An arginine, flanked by a lysine and a serine in a loop, is the most distinctive residue of this site on a DUF7668 domain-containing protein from the unclassified Microgenomates group. The binder is a nanobody, numbered sequentially along its chain, as is the target. Every structure and change in binding described here is computed, not measured.

Target: MLIALDQTVAEKIESAIRSIENELVNENYEKVVALTKDSRLTAKDVETALKNYSGKVTVAPGRVFDILEAIEISNFNPKAWAIDYDLWIDGKRSDLTLSLTVSFVGDETISSINNLHIL

Starting nanobody: QVQLVESGGGSAQPGGSLRLSCAVSGSIFGIYAAGWFRQAPGKQRELVARIYSRGDRTNYADSVKGRFTISRDNGWNTVYLQSNSLKPEDSAVYYCNVEGLVSPGTLADDYWGQGTQVTVSS

Here is the predicted structure of the unmutated complex.
């Protein structure tokens, strides 16, 4: 749960998600991938997933972060969290889900797109 | 068609309790959240309580925390609001809301009941 994390960690995760979301809103798919590291999807994969789903991505209301789940990935790497973030389309919640891994190296927040799919 | 029907409203004394129920029927594929909202005369409709399907997380208005409890049955066929320690300022029409999908690959929509009156004597 995002609200169960340290507040600084939660704010960094939210900021990372909002950065990706804003580029999706602007249909800047190359920038979406550029904001991430080692993502499993190309810009074309992201574009294709969105074109197959009717409507346009819009900014989700802030309350979505009150209940967003961040699941810690147990491992030997820098601590990382798996997140399923439902995109909002035409002002409504969708079942098109952005699956992310977010980790921290020093002060740097690193995001990776695992998938963009109907969940 | 998705339909929501509230029941359990009525009159109460200060300090009393009411249990509101919302029957959810019709074709709904998946529910993201259900909630209770209320609207007093001359005021805007406000969130009272919401329960989310992911993790069964709940959110409450500050004015009802510790007094009201939202819950649901396993199939989301009924959503409840247990309203304890009622105050005159709790008097309002209470509306059930469900946010959900009717089929995969569609957008969620909000469904609303007709409302049930709660009146707490002053």
């Amino acid at each position: 749960m995002l609200i169960a994390l340290d507040q600084t960690v939660a704010e960094k995760i939210e900021s990372a998600i909002r950065s990706i979301e804003n580029e999706l809103v602007n249909e800047n798919y190359e920038k979406v991938v550029a904001l991430t590291k080692d993502s499993r999807l190309t810009a074309k994969d992201v574009e294709t997933a969105l074109k197959n789903y009717s409507g346009k991505v819009t900014v989700a209301p802030g309350r979505v972060f009150d209940i967003l789940e961040a699941i810690e990935i147990s491992n030997f790497n820098p601590k990382a969290w798996a997140i399923d973030y439902d995109l909002w389309i035409d002002g409504k919640r969708s079942d098109l889900t952005l699956s992310l891994t977010v980790s921290f190296v020093g002060d740097e927040t690193i995001s990776s797109i695992n998938n963009l799919h109907i969940l | 068609q998705v339909q929501l029907v509230e029941s359990g409203g009525g009159s109460a004394q200060p300090g009393g309790s009411l249990r509101l129920s919302c029957a959810v029927s019709g074709s709904i594929f998946g529910i993201y959240a259900a909630g209770w909202f209320r609207q007093a005369p001359g005021k805007q409709r406000e969130l009272v309580a919401r329960i989310y399907s992911r993790g069964d997380r709940t959110n409450y208005a500050d004015s009802v925390k510790g007094r009201f409890t939202i819950s649901r049955d396993n199939g989301w066929n009924t959503v409840y609001l247990q309203s304890n320690s009622l105050k005159p300022e709790d008097s309002a029409v209470y509306y059930c809301n469900v946010e959900g999908l009717v089929s995969p690959g569609t957008l969620a929509d909000d469904y609303w009941g007709q409302g049930t009156q709660v009146t707490v004597s002053s």

The nanobody's CDR3 loop lies along target Lys92 to Asp95, CDR1 meets target Arg93, and CDR2 reaches target Met1, Ile67 and Asp86. All substitutions are in the nanobody. Each step is made on the running best, initially the starting design, and compared with it.

Step 1. Val102 and Ser103 in CDR3 make no steady contact with the target. What do p.Val102Ile and p.Ser103Gly do?

Prediction: The variant ranks worse and is dropped. It has no reliable pose, so contacts cannot explain the result, though glycine may loosen the loop.

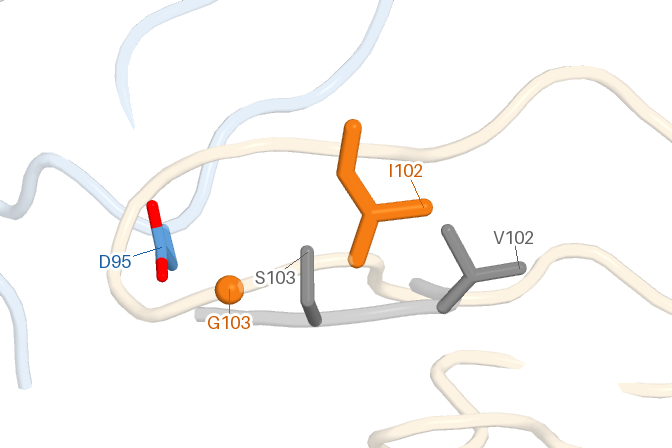
p.Val102Ile and p.Ser103Gly overlaid on the earlier pose near target Asp95, with old side chains gray, new ones orange and target residues blue. Here and below, any dashes link polar atoms that lie close in one sampled model; the text counts only contacts that most of the models share.

Step 2. In CDR3, Leu101 rests against target Asp95, while Ala108 touches target Arg93 and pairs with its backbone. How do p.Leu101Asn and p.Ala108Val fare?

Prediction: This design is more likely to bind, by the model, and becomes the running best. Asn101 hydrogen-bonds to target Asp95, and Val108 keeps both alanine contacts. Binder Tyr32 trades hydrogen bonds to the backbone of target Ser94 and Asp95 for one to Arg93, and binder Arg50 is no longer near the like charge of target Arg63. An amide plausibly suits a carboxylate better than leucine does, but either substitution could be responsible.

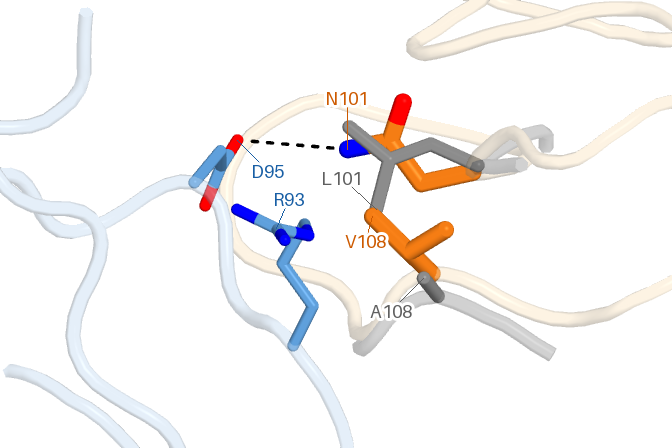
p.Leu101Asn and p.Ala108Val with target Arg93 and Asp95.

Step 3. Tyr32 in CDR1 and Val108 in CDR3 both lie against target Arg93 and hydrogen-bond to it. What follows from p.Tyr32Lys and p.Val108Phe?

Prediction: The pair is far inferior by the score and is discarded. The nanobody cannot be placed with confidence. Lysine may repel the arginine, and phenylalanine may crowd the backbone pairing.

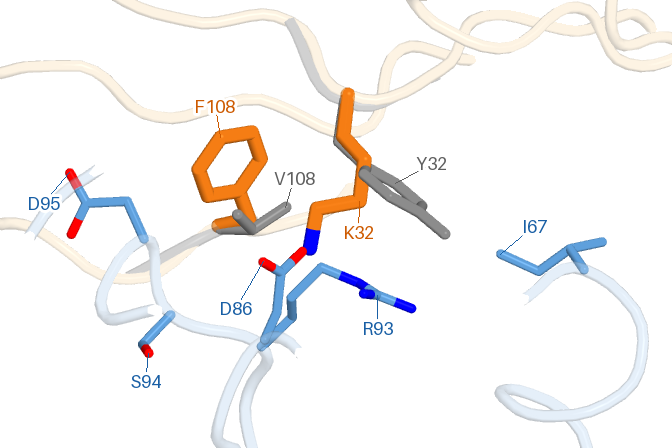
p.Tyr32Lys and p.Val108Phe overlaid near target Asp86, Arg93 and Asp95.

Step 4. In CDR3, Leu107 nestles among target Ile89, Lys92 and Ser94, and Asp109 forms a salt bridge with that lysine. What about p.Leu107Trp with p.Asp109Gln?

Prediction: The variant is predicted to bind far worse, so neither is kept. No dependable pose emerges. The indole may be too large for leucine's place, and neutral glutamine cannot form a salt bridge.

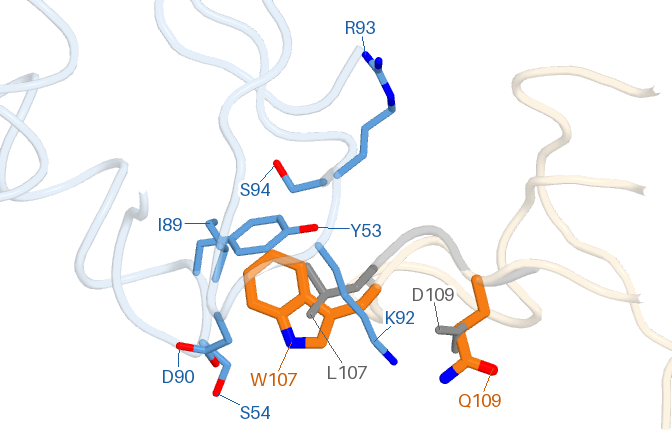
p.Leu107Trp and p.Asp109Gln overlaid near target Ile89, Lys92 and Ser94.

Step 5. Binder Tyr32 contacts target Arg93, and the backbone of CDR3 Gly105 hydrogen-bonds to target Asp95. What is the effect of p.Tyr32Asp and p.Gly105Asp?

Prediction: The design ranks far worse, and the running best stands. Its placement is uncertain. An aspartate at 32 probably cannot replace the ring's broad surface, while one at 105 may repel target Asp95.

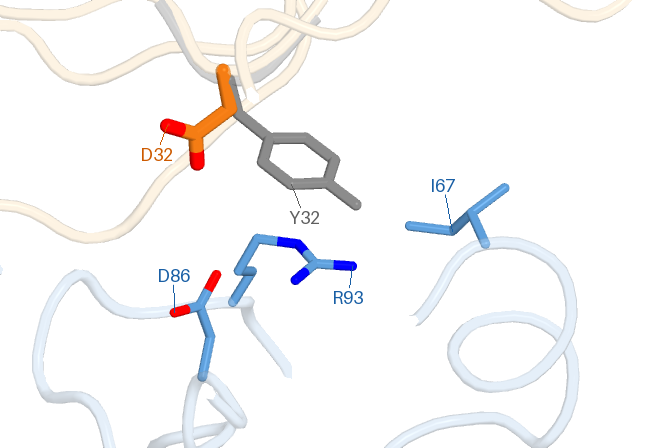
p.Tyr32Asp overlaid near target Ile67, Asp86 and Arg93.

Step 6. Arg54 in CDR2 forms a salt bridge with target Asp86, and binder Leu107 touches target Ile89, Lys92 and Ser94. How do p.Arg54Lys and p.Leu107Ile compare?

Prediction: By the model, this variant is far less likely to bind, and it is set aside. Charge and hydrophobicity are preserved, yet no trustworthy pose remains. Shape may be the cause, since isoleucine branches nearer the backbone and lysine lacks arginine's flat end group.

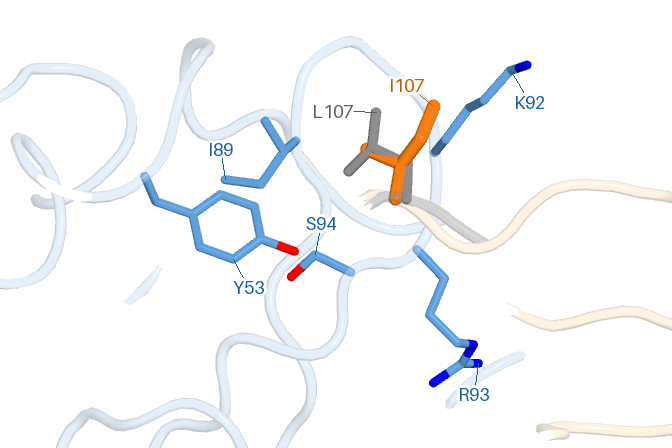
p.Leu107Ile with target Tyr53, Ile89, Lys92 and Ser94.

Step 7. Binder Val108 pairs with the backbone of target Arg93, and binder Asp109 with the charge of target Lys92. What happens with p.Val108Ala and p.Asp109Glu?

Prediction: The result is far inferior by the score and is not retained. Its contacts are unresolved. Alanine makes the backbone pairing in the starting design, so suspicion falls on glutamate's extra length, although that change is not isolated.

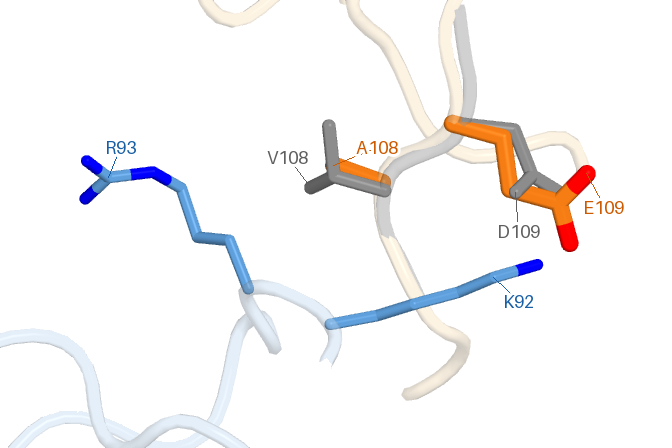
p.Val108Ala and p.Asp109Glu overlaid near target Lys92 and Arg93.

Step 8. Binder Tyr32 leans on target Arg93 and hydrogen-bonds to it, while Tyr52 in CDR2 covers target Ile67. What do p.Tyr32Phe and p.Tyr52Phe bring?

Prediction: Binding is predicted to be far worse, and both tyrosines stay. The model settles on no clear arrangement. Only the hydroxyls are removed, which suggests that at least one matters to the interface or to loop shape.

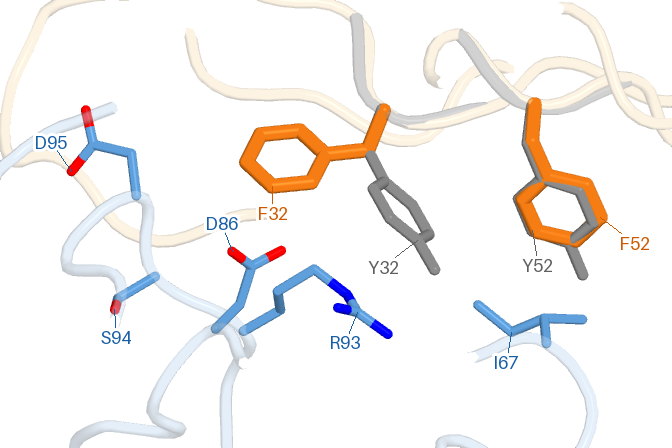
p.Tyr32Phe and p.Tyr52Phe overlaid near target Ile67 and Arg93.

Step 9. In CDR3, Asn101 hydrogen-bonds to target Asp95, and Val108 lies along target Arg93. Where do p.Asn101Phe and p.Val108Ala rank?

Prediction: They rank worse and are dropped. Phe101 spreads over target Arg93, Ser94 and Asp95, and Ala108 keeps valine's contacts. Binder Glu99 gains a salt bridge with target Arg93, but binder Arg50 again approaches target Arg63. The lost hydrogen bond, the smaller side chain at 108 or that repulsion may outweigh the gains.

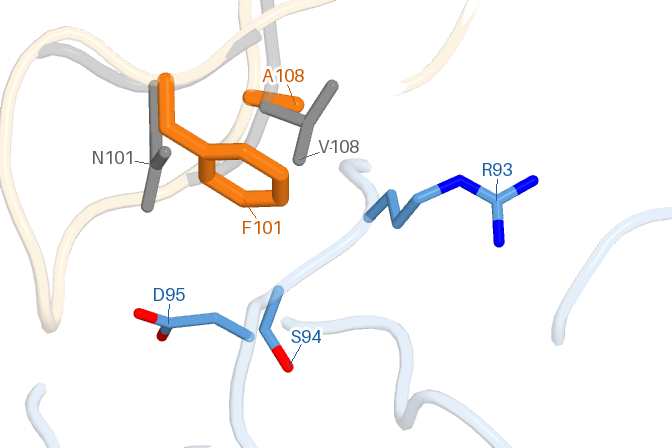
p.Asn101Phe and p.Val108Ala with target Arg93, Ser94 and Asp95.

Step 10. Binder Tyr32 and Asp109 engage target Arg93 and Lys92, respectively. How does the design respond to p.Tyr32Asp and p.Asp109Ser?

Prediction: It is far less likely to bind, by the model, leaving the running best unchanged. No pose is credible. An acid near the arginine apparently cannot make up for removing both the ring and the lysine's charge partner.

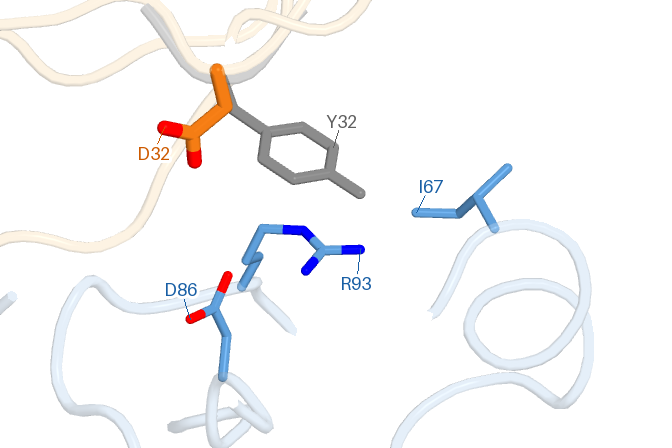
p.Tyr32Asp overlaid near target Ile67, Asp86 and Arg93.

Step 11. Gly30 in CDR1 has no lasting target contact, and Arg57 in CDR2 rests on target Met1 and Ile67. What comes of p.Gly30Lys and p.Arg57Pro?

Prediction: The variant is superior by the score, and both are carried forward. Lys30 hydrogen-bonds to the backbone of target Leu119, and Pro57 keeps the contact with target Met1. The new bond or a stiffer CDR2 may account for the gain, which comes even though binder Tyr32 loses its hydrogen bond to target Arg93 and binder Arg54 now sits near that positive charge.

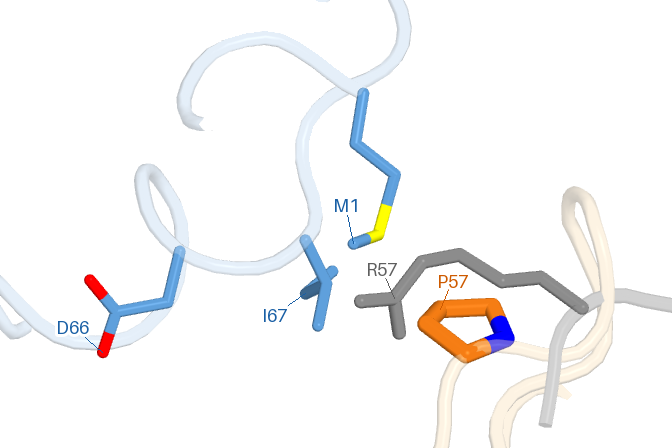
p.Arg57Pro with target Met1, Asp66 and Ile67.

Step 12. Binder Tyr32 still lies against target Arg93, and binder Tyr52 against target Ile67. What do p.Tyr32Leu and p.Tyr52Leu do?

Prediction: The design ranks far worse and is discarded. It has no reliable pose. Leucine is hydrophobic but offers neither a flat ring nor a hydroxyl, and at least one position seems to need what tyrosine supplies.

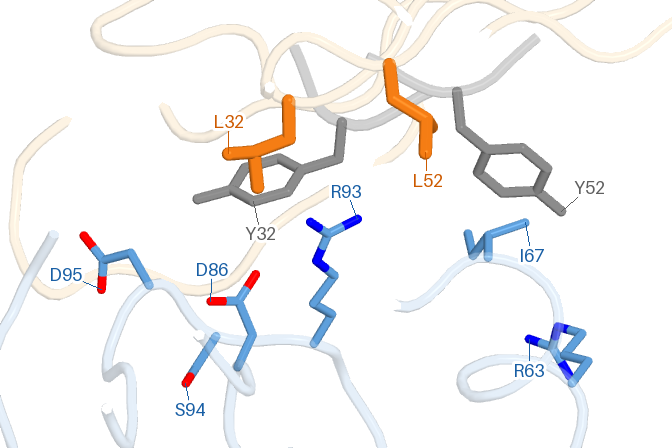
p.Tyr32Leu and p.Tyr52Leu with target Ile67 and Arg93.

Step 13. In CDR3, Gly105 bonds through its backbone to target Asp95, and Leu107 sits among target Ile89, Lys92 and Ser94. How do p.Gly105Tyr and p.Leu107Trp fare?

Prediction: The variant is predicted to bind far worse, so the running best holds. Its position on the target is unclear. Two large rings may keep CDR3 from approaching closely enough for its backbone hydrogen bonds.

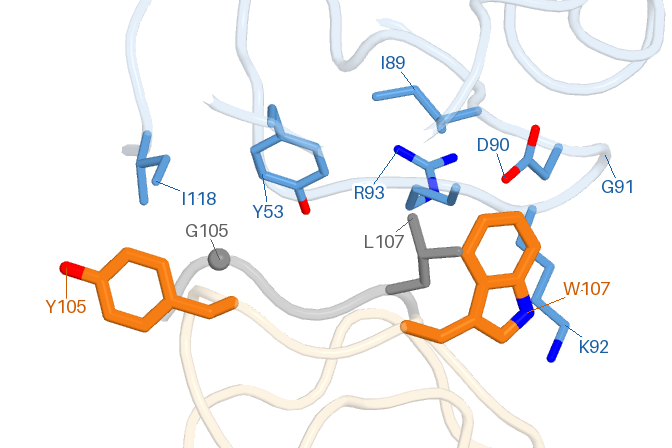
p.Gly105Tyr and p.Leu107Trp overlaid near target Tyr53, Ile89, Lys92 and Ile118.

Step 14. Neither Phe29 in CDR1 nor Asp56 in CDR2 touches the target consistently. What follows from p.Phe29Ser and p.Asp56Gly?

Prediction: This design ranks better and becomes the running best. Ser29 makes no steady contact, and Gly56 only grazes target Met1 and Ile67. Binder Leu107 gains contact with target Tyr53, while binder Pro57 leaves target Met1 and binder Arg54 loses a hydrogen bond to the backbone of target Asp84. The contacts offer no clear explanation, though the loops may settle differently.

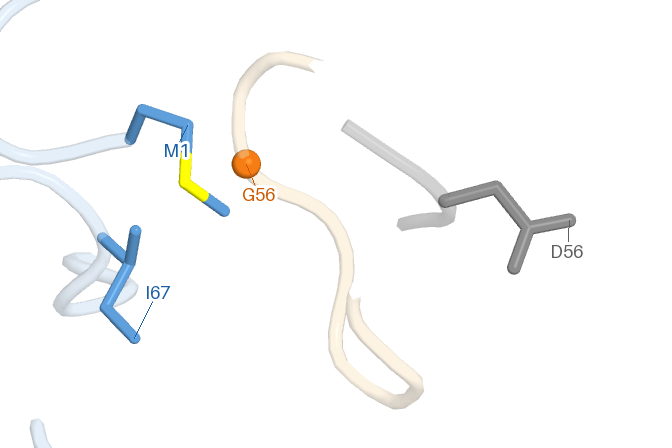
p.Asp56Gly near target Met1 and Ile67, with the earlier binder overlaid on the variant's pose.

Step 15. Binder Arg54 forms a salt bridge with target Asp86 and lies near target Arg93, while Gly100 in CDR3 has no steady partner. What is the effect of p.Arg54Ser and p.Gly100Ala?

Prediction: The variant is predicted to bind better, and both are kept. Ser54 hydrogen-bonds to the backbone of target Ile67, Ala100 has no steady contact, and binder Lys30 loses its bond to target Leu119. Relief of the repulsion between arginines may repay the lost salt bridge, or alanine may steady CDR3.

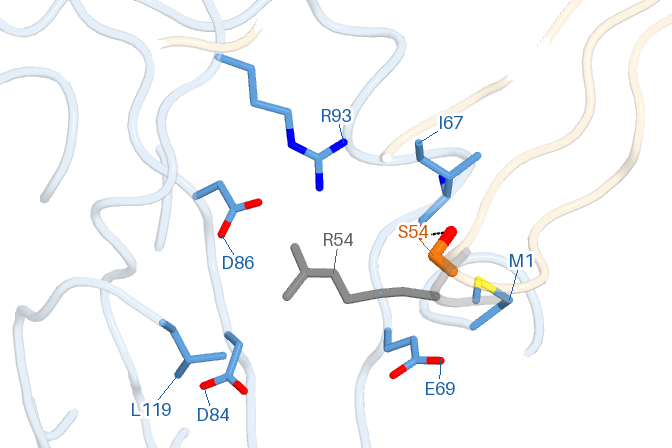
p.Arg54Ser with target Ile67, Asp86 and Arg93.

Step 16. The backbone of CDR3 Thr106 hydrogen-bonds to target Tyr53, and binder Leu107 fits against target Ile89, Lys92 and Ser94. What about p.Thr106Val with p.Leu107Phe?

Prediction: By the score, the pair is far inferior, and it is dropped. No convincing pose is found. Every variant replacing Leu107 fares this way, suggesting a need for its shape, though each carries a second substitution.

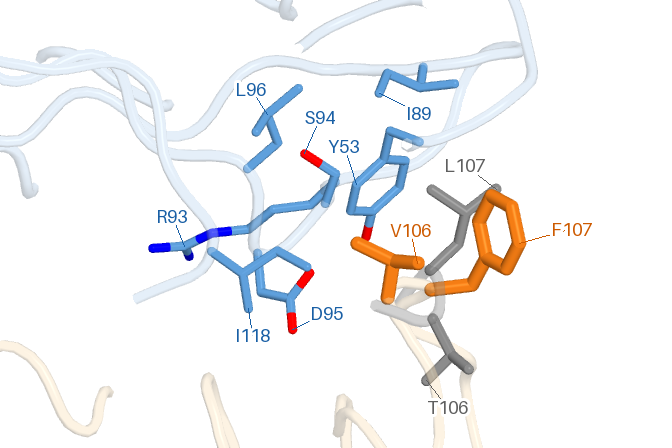
p.Thr106Val and p.Leu107Phe overlaid near target Tyr53, Ile89 and Ser94.

Step 17. In CDR2, Tyr52 covers target Ile67, and Pro57 now rests on target Ile3. What happens with p.Tyr52Leu and p.Pro57Arg?

Prediction: The design is less likely to bind, by the model, and is not kept. Leu52 still meets target Ile67, but Arg57 only brushes target Asp66 and Ile67. Binder Ser54 switches its hydrogen bond from target Ile67 to Glu69. CDR2 probably fits less snugly. Since a pose survives with Leu52, the larger setback in step 12 may owe more to losing Tyr32.

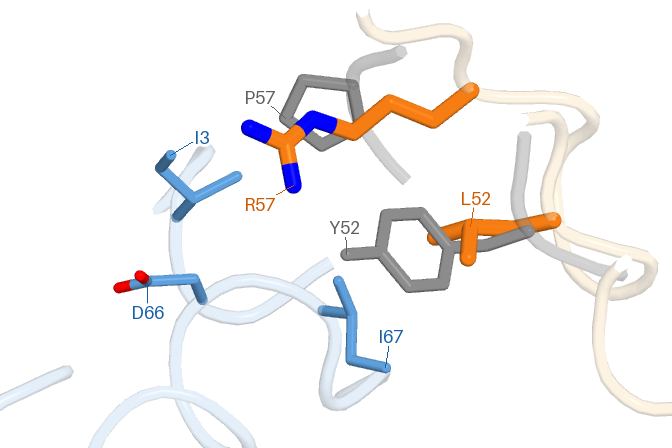
p.Tyr52Leu and p.Pro57Arg with target Ile3, Asp66 and Ile67.

Step 18. Binder Gly56 lightly touches target Met1 and Ile67, and binder Thr106 bonds through its backbone to target Tyr53. How do p.Gly56Leu and p.Thr106Tyr compare?

Prediction: The variant ranks worse and is set aside. Leu56 lies against target Ile67, and Tyr106 keeps the backbone bond. However, binder Ser54 loses its bond to target Ile67, and binder Pro57 leaves target Ile3. Added bulk at 56 may displace these neighbours, although Tyr106 could also contribute.

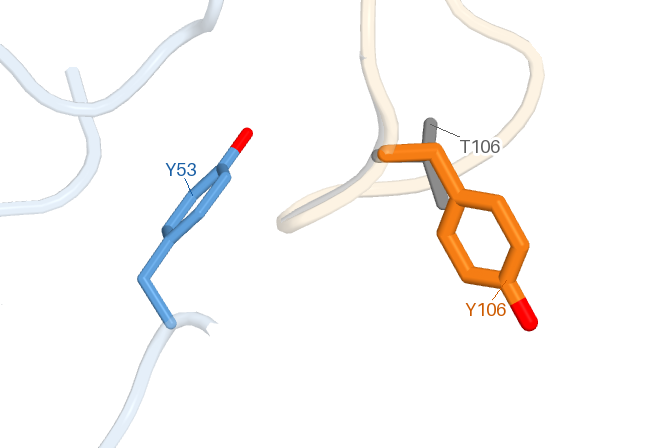
p.Thr106Tyr with target Tyr53.

The overall best is the design from step 15, which ranks far better than the start and has a confidently predicted interface. It carries p.Phe29Ser, p.Gly30Lys, p.Arg54Ser, p.Asp56Gly, p.Arg57Pro, p.Gly100Ala, p.Leu101Asn and p.Ala108Val.

Final nanobody: QVQLVESGGGSAQPGGSLRLSCAVSGSISKIYAAGWFRQAPGKQRELVARIYSSGGPTNYADSVKGRFTISRDNGWNTVYLQSNSLKPEDSAVYYCNVEANVSPGTLVDDYWGQGTQVTVSS

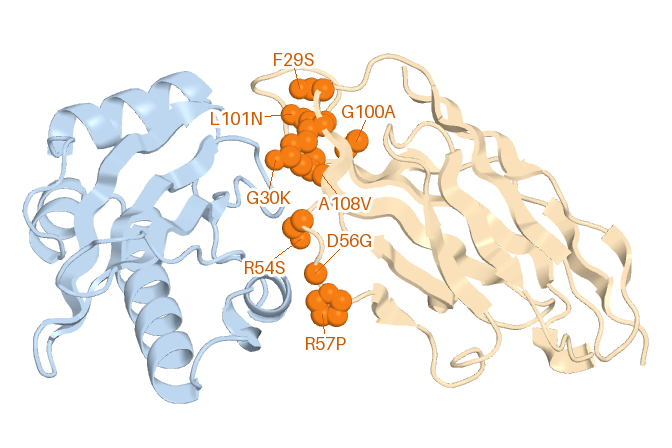
The final complex, with the target pale blue, the binder pale orange and side chains that differ from the start as orange spheres.

The predictions favor a CDR3 that follows the target's Lys92 to Asp95 loop closely. On the binder, that means an amide at 101 and glycine at 105 for target Asp95, the backbone of Thr106 for target Tyr53, and leucine at 107 among target Ile89, Lys92 and Ser94. It also means aspartate at 109 for target Lys92, with valine at 108 and the CDR1 tyrosine at 32 against target Arg93. In CDR2, they favor tyrosine at 52 and serine at 54 on target Ile67, glycine at 56, and proline at 57 on target Ile3.

Because the substitutions come in pairs, each single preference is an inference. On that basis, the predictions argue against replacing binder Tyr32, Leu107 or Asp109, even with close relatives, against bulk or negative charge at 105, and against positive charge beside target Arg93.